# Designing a minibinder against an AbiV family protein

The target is an AbiV family abortive infection protein from Flavobacteriaceae.

Target sequence: MEVKEKYLRAIYLTNEHSKELFNDAEFLYKNNKKERAYTFYHFSFEEAGRLFILAKAFYNCILGEIGEKDLNYKYLEGKGYQKHIEKLKESTLKMFIIPFLKVKSAEDEKVLLDSYDQMEKDISRLNSNKNKSIYIHFEGNDFKSPKDLITNDDLEYIRSLAELQLINIENLLNNFPKIGDNLDEYKRKVLQQKKERESLESN

Starting binder sequence: SRKSKSFYEHYPDPESVEIADEYFDIMERFNNGEDAEKLYDEAMELLKKAYAIPKLPFLIYFILQLLSFIYLFIVS

In silico complex, binder last:
Amino acid sequence: MEVKEKYLRAIYLTNEHSKELFNDAEFLYKNNKKERAYTFYHFSFEEAGRLFILAKAFYNCILGEIGEKDLNYKYLEGKGYQKHIEKLKESTLKMFIIPFLKVKSAEDEKVLLDSYDQMEKDISRLNSNKNKSIYIHFEGNDFKSPKDLITNDDLEYIRSLAELQLINIENLLNNFPKIGDNLDEYKRKVLQQKKERESLESN
Amino acid sequence: SRKSKSFYEHYPDPESVEIADEYFDIMERFNNGEDAEKLYDEAMELLKKAYAIPKLPFLIYFILQLLSFIYLFIVS
């Protein structure tokens, strides 16, 4: 089995796992286990970040920008595949800096950079809330449980994030090959579409 | 393929609904192979609309994600 095929299988496996975590959260939510539900919604959202790390690697390999020999565990480790913060960053797509260099105006660039800064603040809050959903914390000169620290607004926020991300993944995968598809044929289709798009832009 | 029920429950106001509807429309058209350069421009305008609404910070995340996916199709 080629490395790019292993990555494609991992992408679909990760999507299924993200959906399982969401469904577990939904069960806990419906059974009035709000702080437990928060934890599982967060894990579903975080797992999406792992999926996007794999998807970027797979797509770059298809385009020939990364060789199959270079798609090893050290590559994934360097992308933060096992790290909670990097998974959150990928799920919020902090990788957008490079696209910002292609914007048409300084005004558009400012909006993109300001939007990025807002994501940085939200990522820190998400990680803090995940910890608050799991552990007893010492805060404000008292010990507080997840029930004291996780608000209904926090819960609905993470639930909405996780749900939107599952929908977004589903839309992304509609454009991906299926398991067992000919990946050389897929590569030719992607490169041909790119050529056609570039030709229209030149005219 | 389906709109988020949780988002529309929390942000039922017309401005937020319009932003979300446009987001899902652009994503669907992108998935259907519509012109990526056009969709990138539409997504950038949508980001500017969403940025002007203080209560929609997490839709900013998904619009940026959409921009990134479209950008990868424009460049390699």

All structures and binding effects described here are computed, and none has been measured.

## Step 1: p.His10Gln, p.Met27Leu and p.Phe69Asp

In the starting binder, our first incumbent, His10 hydrogen-bonds to and lies against the target's Glu156. Met27 rests on target Asn171, and Phe69 on target Leu172. With all three mutated, predicted binding is reduced, and the mutations are dropped. The variant has no reliable docked position, so its contacts cannot be read. A carboxylate facing a leucine is a plausible liability, but the other mutations may share the blame.

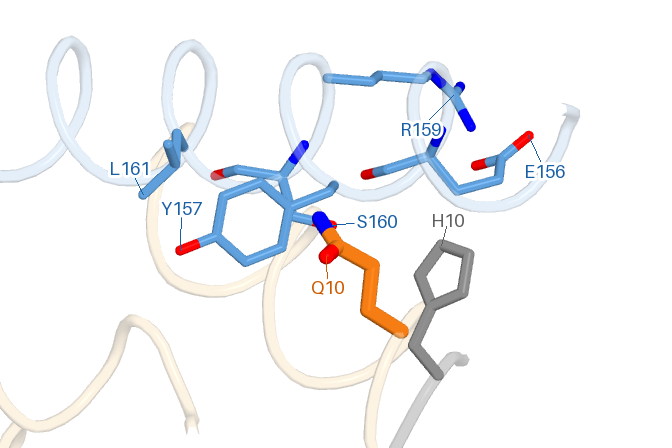
p.His10Gln, superposed on the earlier pose near target Glu156, Arg159 and Ser160, with the old side chain in gray, the new one in orange and target residues in blue. Throughout, dashed lines are the polar contacts of just the one model drawn; some don't hold up in repeat predictions, and the text doesn't count them.

## Step 2: p.Phe73Tyr

Binder Phe73 leans on the target's Arg197 and hydrogen-bonds to it through the main chain. Adding a hydroxyl leaves predicted binding essentially unchanged, so the incumbent stays. Tyr73 keeps the main-chain bond but packs against target Asn175 instead, apparently an even trade.

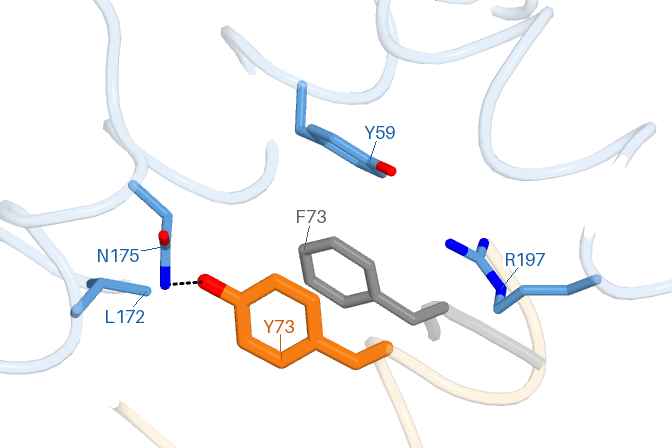
p.Phe73Tyr, with target Tyr59, Leu172, Asn175 and Arg197.

## Step 3: p.Leu64Phe

Leu64, in the binder's fourth helix, sits against target Phe96, Ser115 and Met119. The phenylalanine variant ranks about level and is not kept. Its ring touches target Leu112 and Met119, while binder Leu47 loses Leu112 and binder Ile74 picks up target Arg197. The extra bulk seems to redistribute the packing without improving it.

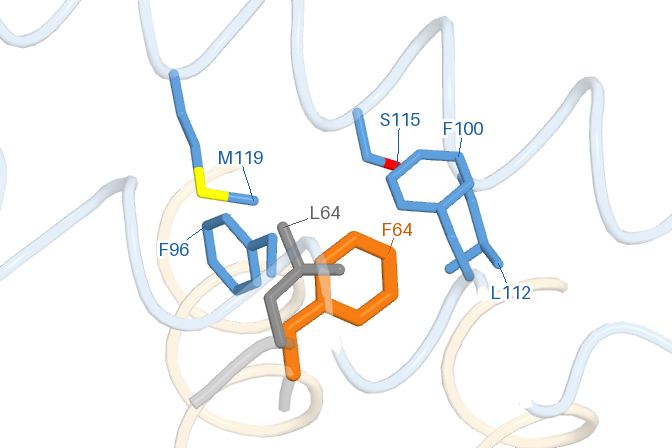
p.Leu64Phe, with target Phe96, Leu112, Ser115 and Met119.

## Step 4: p.Ser6Glu

Ser6, in the binder's first helix, touches target Ser160 and hydrogen-bonds to target Glu163 through both side chain and backbone. With glutamate here, computed binding goes down, and serine stays. The complex is too uncertain to inspect, but the likely reason is simple: a small hydrogen-bond donor gives way to a longer, negative side chain beside another carboxylate.

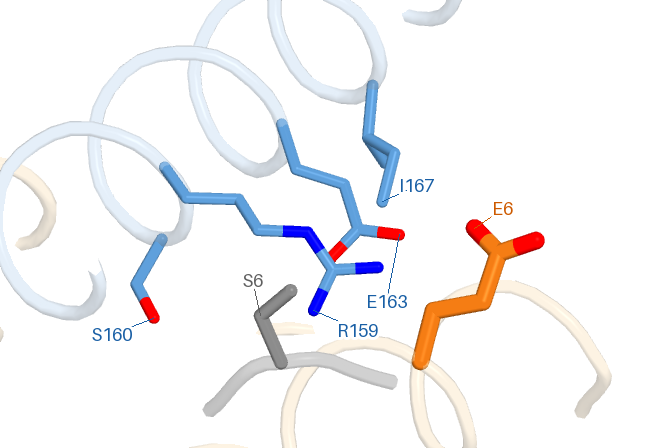
p.Ser6Glu, superposed on the earlier pose near target Arg159, Ser160 and Glu163.

## Step 5: p.Phe24Asp, p.Met44Phe and p.Tyr61Leu

These mutations span three binder helices. Phe24 covers target Leu164, Met44 meets target Asp108, Val111 and Leu112, and Tyr61 lies against target Thr92, Met119 and Leu161. The variant comes out far behind in the prediction and is discarded, with no convincing binding mode. Placing a charge against Leu164, stiffening position 44 and removing the ring at 61 could each disturb the packing, and this step cannot separate them.

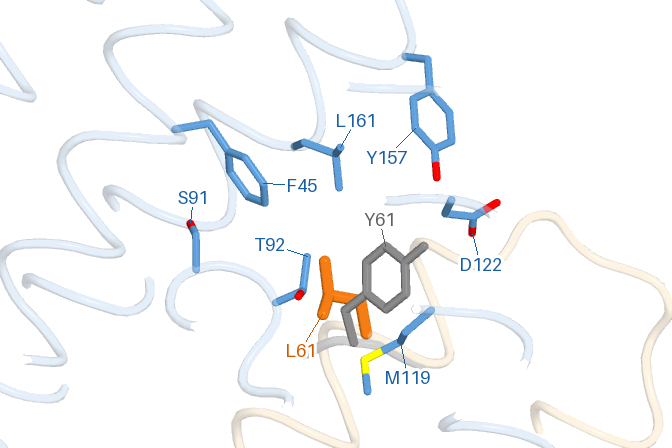
p.Tyr61Leu, superposed on the earlier pose near target Phe45, Thr92, Met119 and Leu161.

## Step 6: p.Tyr71Asp

The binder's Tyr71 lies across target Ile98, Pro99 and Lys102. With aspartate in its place, computed binding hardly moves, and the incumbent is retained. Asp71 gives up the isoleucine and proline but forms a salt bridge with Lys102, which may make up for the lost surface. Elsewhere, binder His10 loses its hydrogen bond to target Glu156.

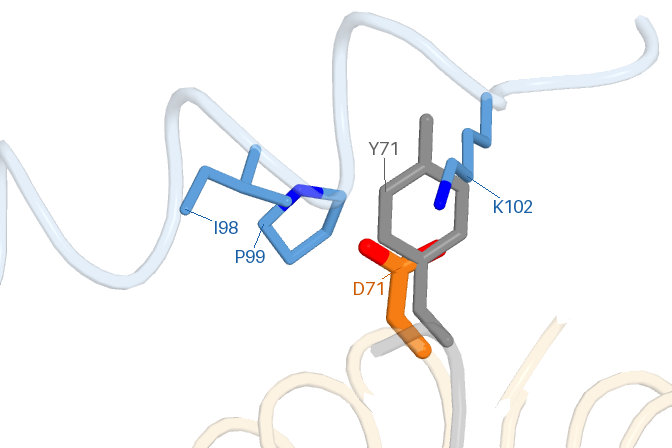
p.Tyr71Asp, with target Ile98, Pro99 and Lys102.

## Step 7: p.Ser1Met, p.Phe30Leu and p.Phe62Val

Binder Ser1 has no lasting contact with the target, Phe30 only grazes target Asn175, and Phe62 spreads over target Leu161, Leu164 and Gln165. The triple mutant is roughly equal by the score and is not adopted. Met1 and Leu30 make no stable contacts, and Val62 keeps just Leu164. Binder Phe69 gains target Asn168, while binder Tyr51 loses its hydrogen bond to target Asp114. In this combination, the ring at 62 looks dispensable.

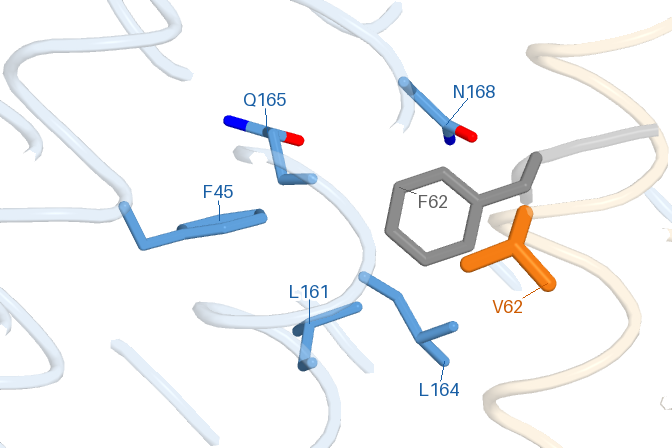
p.Phe62Val, with target Leu161, Leu164, Gln165 and Asn168.

## Step 8: p.Ala36Leu, p.Tyr61Phe and p.Phe62Pro

Binder Ala36 makes no steady target contact, whereas Tyr61 and Phe62 share target Leu161 and extend toward its Met119 and Leu164, respectively. Predicted binding is about unchanged, so none of the mutations is carried forward. Leu36 brushes target Arg197, and Pro62 holds only Leu164. Phe61 keeps Met119 and Leu161 and reaches target Phe45, Leu93 and Gln165, perhaps offsetting its neighbour's smaller footprint.

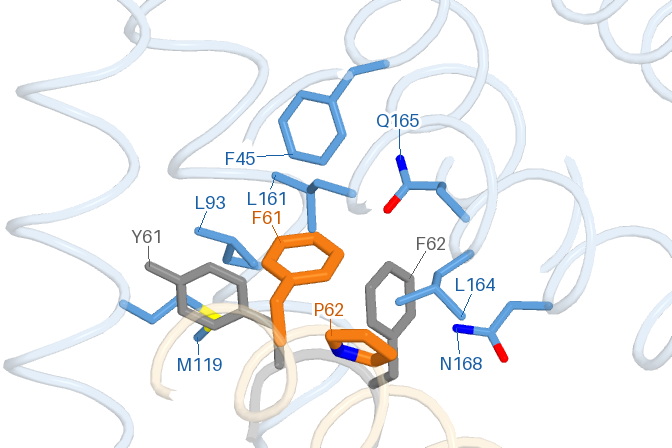
p.Tyr61Phe and p.Phe62Pro, with target Phe45, Leu93, Met119, Leu161 and Leu164.

## Step 9: p.Leu64Met

Here a flexible side chain replaces binder Leu64 against target Phe96, Ser115 and Met119. The variant ranks alongside the incumbent, which stays. Met64 keeps Ser115 and otherwise shifts to target Leu112 and Tyr116. Taken with the phenylalanine result, this suggests a site that accepts hydrophobic side chains of several shapes.

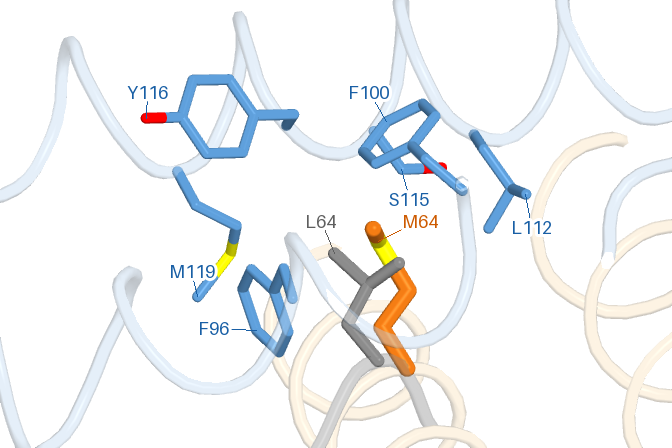
p.Leu64Met, with target Phe96, Leu112, Ser115, Tyr116 and Met119.

## Step 10: p.Met44Ala, p.Phe62Leu and p.Val75Gln

Binder Met44 contacts target Asp108, Val111 and Leu112, Phe62 covers target Leu161, Leu164 and Gln165, and Val75 skims target Lys194. Computed binding holds about steady, and the mutations are set aside. Ala44 loses contact with the target, Leu62 keeps both leucines, and Gln75 remains marginal. New contacts elsewhere, including binder Leu72 on target Tyr59, may balance the losses.

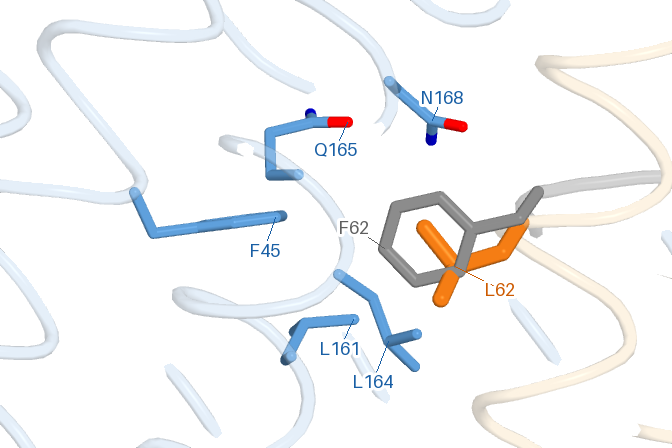
p.Phe62Leu, with target Leu161, Leu164 and Gln165.

## Step 11: p.Tyr23Met, p.Asp41Glu and p.Met44Glu

Binder Tyr23 hydrogen-bonds to target Asn168, Asp41 pairs with target Lys104, and Met44 lies on target Asp108, Val111 and Leu112. The variant is inferior by the score and is rejected. No trustworthy pose emerges. Since alanine at 44 was tolerated in step 10, a new negative charge beside Asp108 is a better suspect than lost packing there. The missing Tyr23 hydroxyl or the longer acid at 41 could also matter.

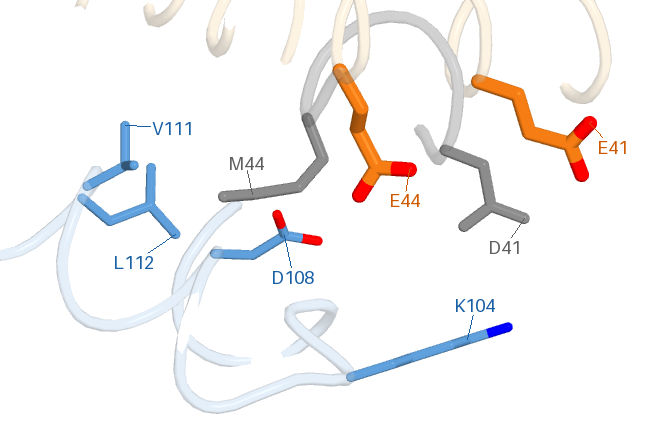
p.Met44Glu and p.Asp41Glu, with target Lys104, Asp108, Val111 and Leu112.

## Step 12: p.Asn31Ser, p.Tyr40Phe and p.Phe58Pro

Binder Asn31 touches target Asn171 and hydrogen-bonds to target Asn175, while Tyr40 hydrogen-bonds to the backbone of target Pro99. Phe58, in the loop before the binder's fourth helix, covers target Tyr157, Ser160, Leu161 and Leu164. This variant comes out ahead in the prediction and becomes the incumbent, with all three mutations carried forward.

Ser31 makes only glancing contact with Asn175, Phe40 packs against target Pro99 and Lys102, and Pro58 rests on Tyr157. Binder Pro57 joins it there, and the backbone of binder Ser76 bonds to target Lys194. Proline may stiffen the loop, and phenylalanine may suit the nonpolar face of Pro99, but no single mutation can be credited.

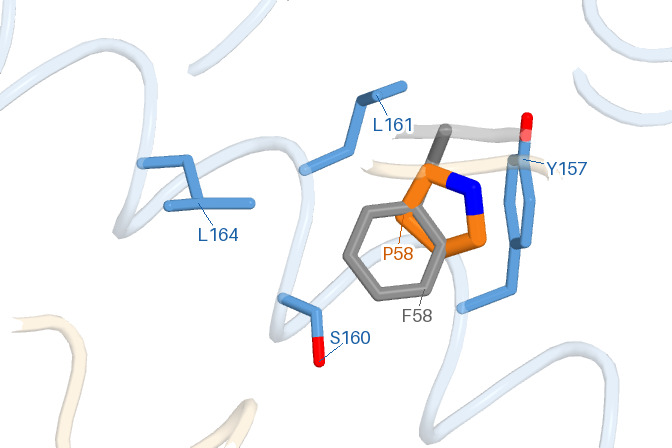
p.Phe58Pro, with target Tyr157, Ser160, Leu161 and Leu164.

## Step 13: p.His10Lys, p.Met27Ile and p.Ser31Asn

In the new incumbent, His10 hydrogen-bonds to target Glu156 and Arg159, Met27 lies on target Asn168 and Asn171, and Ser31 grazes target Asn175. The variant ranks lower and is not kept. Lys10 forms a salt bridge with target Asp153 and Asn31 hydrogen-bonds to Asn171, but the histidine's bonds are gone and Ile27 scarcely reaches Asn171. The new polar contacts may be too little to repay those losses.

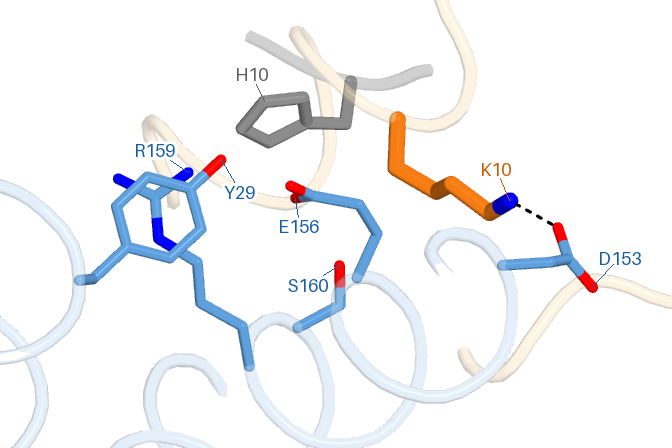
p.His10Lys, with target Asp153, Glu156 and Arg159.

## Step 14: p.Pro57His

Pro57 sits in the binder's loop against target Tyr157. Histidine leaves predicted binding much as it was, so proline stays. His57 contacts target Gln118 instead, and binder Tyr61 gains a hydrogen bond to target Gln165, while binder His10 and Ser76 lose theirs to target Glu156 and Lys194. The changes appear to cancel.

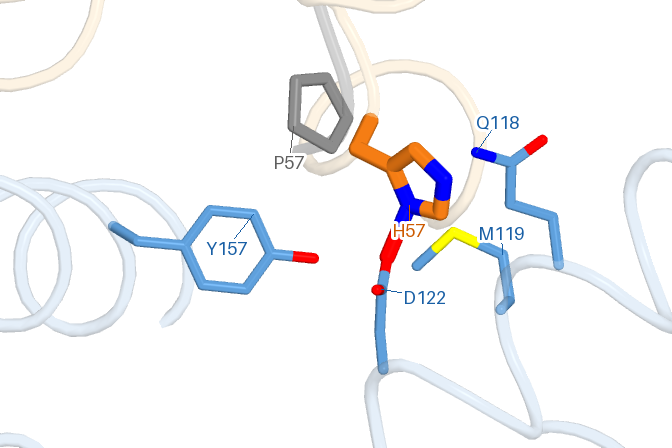
p.Pro57His, with target Gln118, Met119, Asp122 and Tyr157.

## Step 15: p.Lys48Ala, p.Gln65Ser and p.Phe73Ala

Binder Lys48 pairs with target Asp108 and touches target Val111, Gln65 hydrogen-bonds to target Gln165 and Asn168, and Phe73 engages target Arg197. With all three shortened, the variant ranks about the same, and the incumbent stands. Ala48 keeps only Val111, Ser65 makes faint contacts, and Ala73 makes no lasting ones. A new salt bridge from binder Lys55 to target Asp153 may help, but the contacts do not fully explain this tolerance.

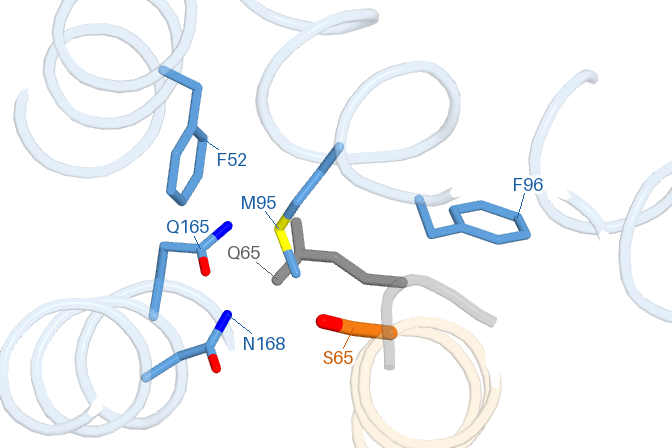
p.Gln65Ser, with target Met95, Phe96, Gln165 and Asn168.

## Step 16: p.Phe62Val

This mutation now appears alone, with binder Phe62 still covering target Leu161, Leu164 and Gln165. Computed binding goes up, and the variant takes over as the incumbent. Val62 keeps Leu164, and its backbone hydrogen-bonds to target Asn168. Binder Phe24 and Met27 gain target Ile167, and binder Phe7 gains target Ser160, though some contacts elsewhere lapse.

The smaller side chain may let the neighbouring helices settle against the target. Size alone cannot be the rule, since valine, proline and leucine gave no gain in earlier combinations. The effect probably depends on the accompanying residues.

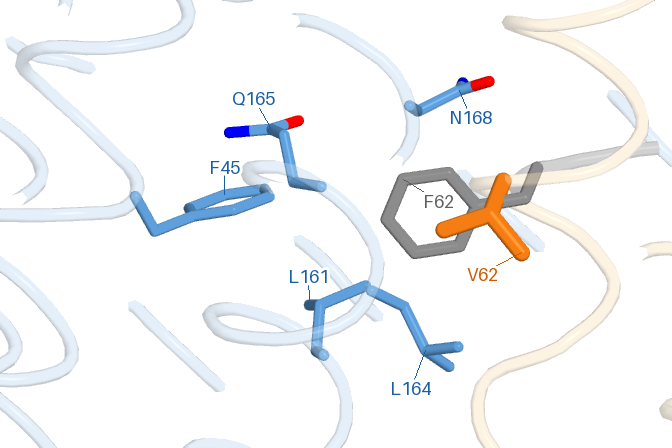
p.Phe62Val, with target Phe45, Leu161, Leu164, Gln165 and Asn168.

## Step 17: p.Phe69Ile

In the incumbent, Phe69 packs against target Phe52, Asn168 and Leu172. With isoleucine, predicted binding is improved, and the mutation is kept. Ile69 touches the same residues, so the contacts do not explain the gain. A compact, branched side chain may simply fit this largely hydrophobic patch better than a flat ring.

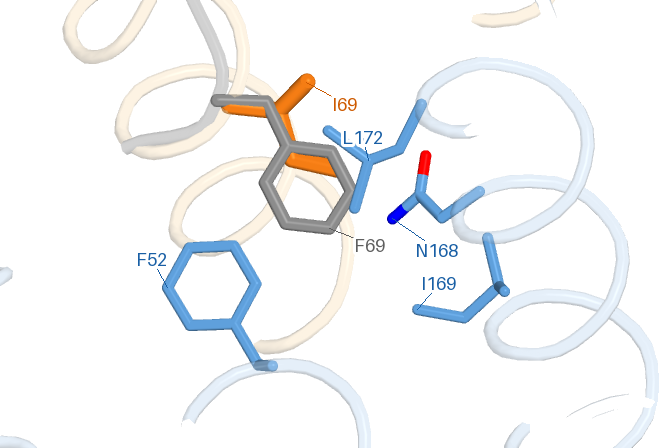
p.Phe69Ile, with target Phe52, Asn168, Ile169 and Leu172.

## The resulting design

The best design overall carries p.Asn31Ser, p.Tyr40Phe, p.Phe58Pro, p.Phe62Val and p.Phe69Ile. It ranks far higher than the starting binder, and its interface is predicted with confidence.

Final binder sequence: SRKSKSFYEHYPDPESVEIADEYFDIMERFSNGEDAEKLFDEAMELLKKAYAIPKLPPLIYVILQLLSIIYLFIVS

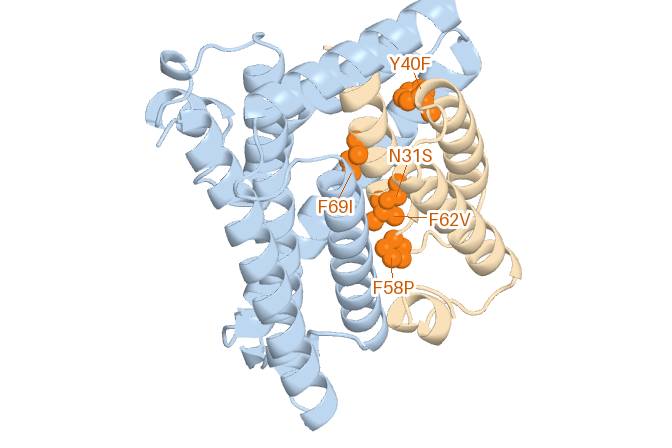
The whole final complex, with the target in pale blue, the binder in pale orange and the side chains that differ from the start as orange spheres.

## What this target wants from a binder

The predictions favor a hydrophobic core built on the binder's fourth helix. Position 61 holds an aromatic ring against target Met119 and Leu161, and position 64 accepts leucine, methionine or phenylalanine. The clearest gains come from compact, branched side chains: Val62 on target Leu164 and Ile69 on target Phe52 and Leu172, both in a binder already carrying Ser31, Phe40 and Pro58. Those three are favored as a set.

Around this core, the modelled interface uses binder Phe24 and Met27 against target Ile167, and hydrogen bonds from binder Ser6 to target Glu163 and from binder Tyr23 to target Asn168. Binder positions 57, 71 and 73 look more forgiving.

The predictions argue against glutamate at binder position 6, beside target Glu163. Acids at binder positions 24, 44 and 69, which face hydrophobic or acidic target surface, are also best avoided, although each was tested only in combination. Aspartate is tolerated at 71, where target Lys102 offers it a partner.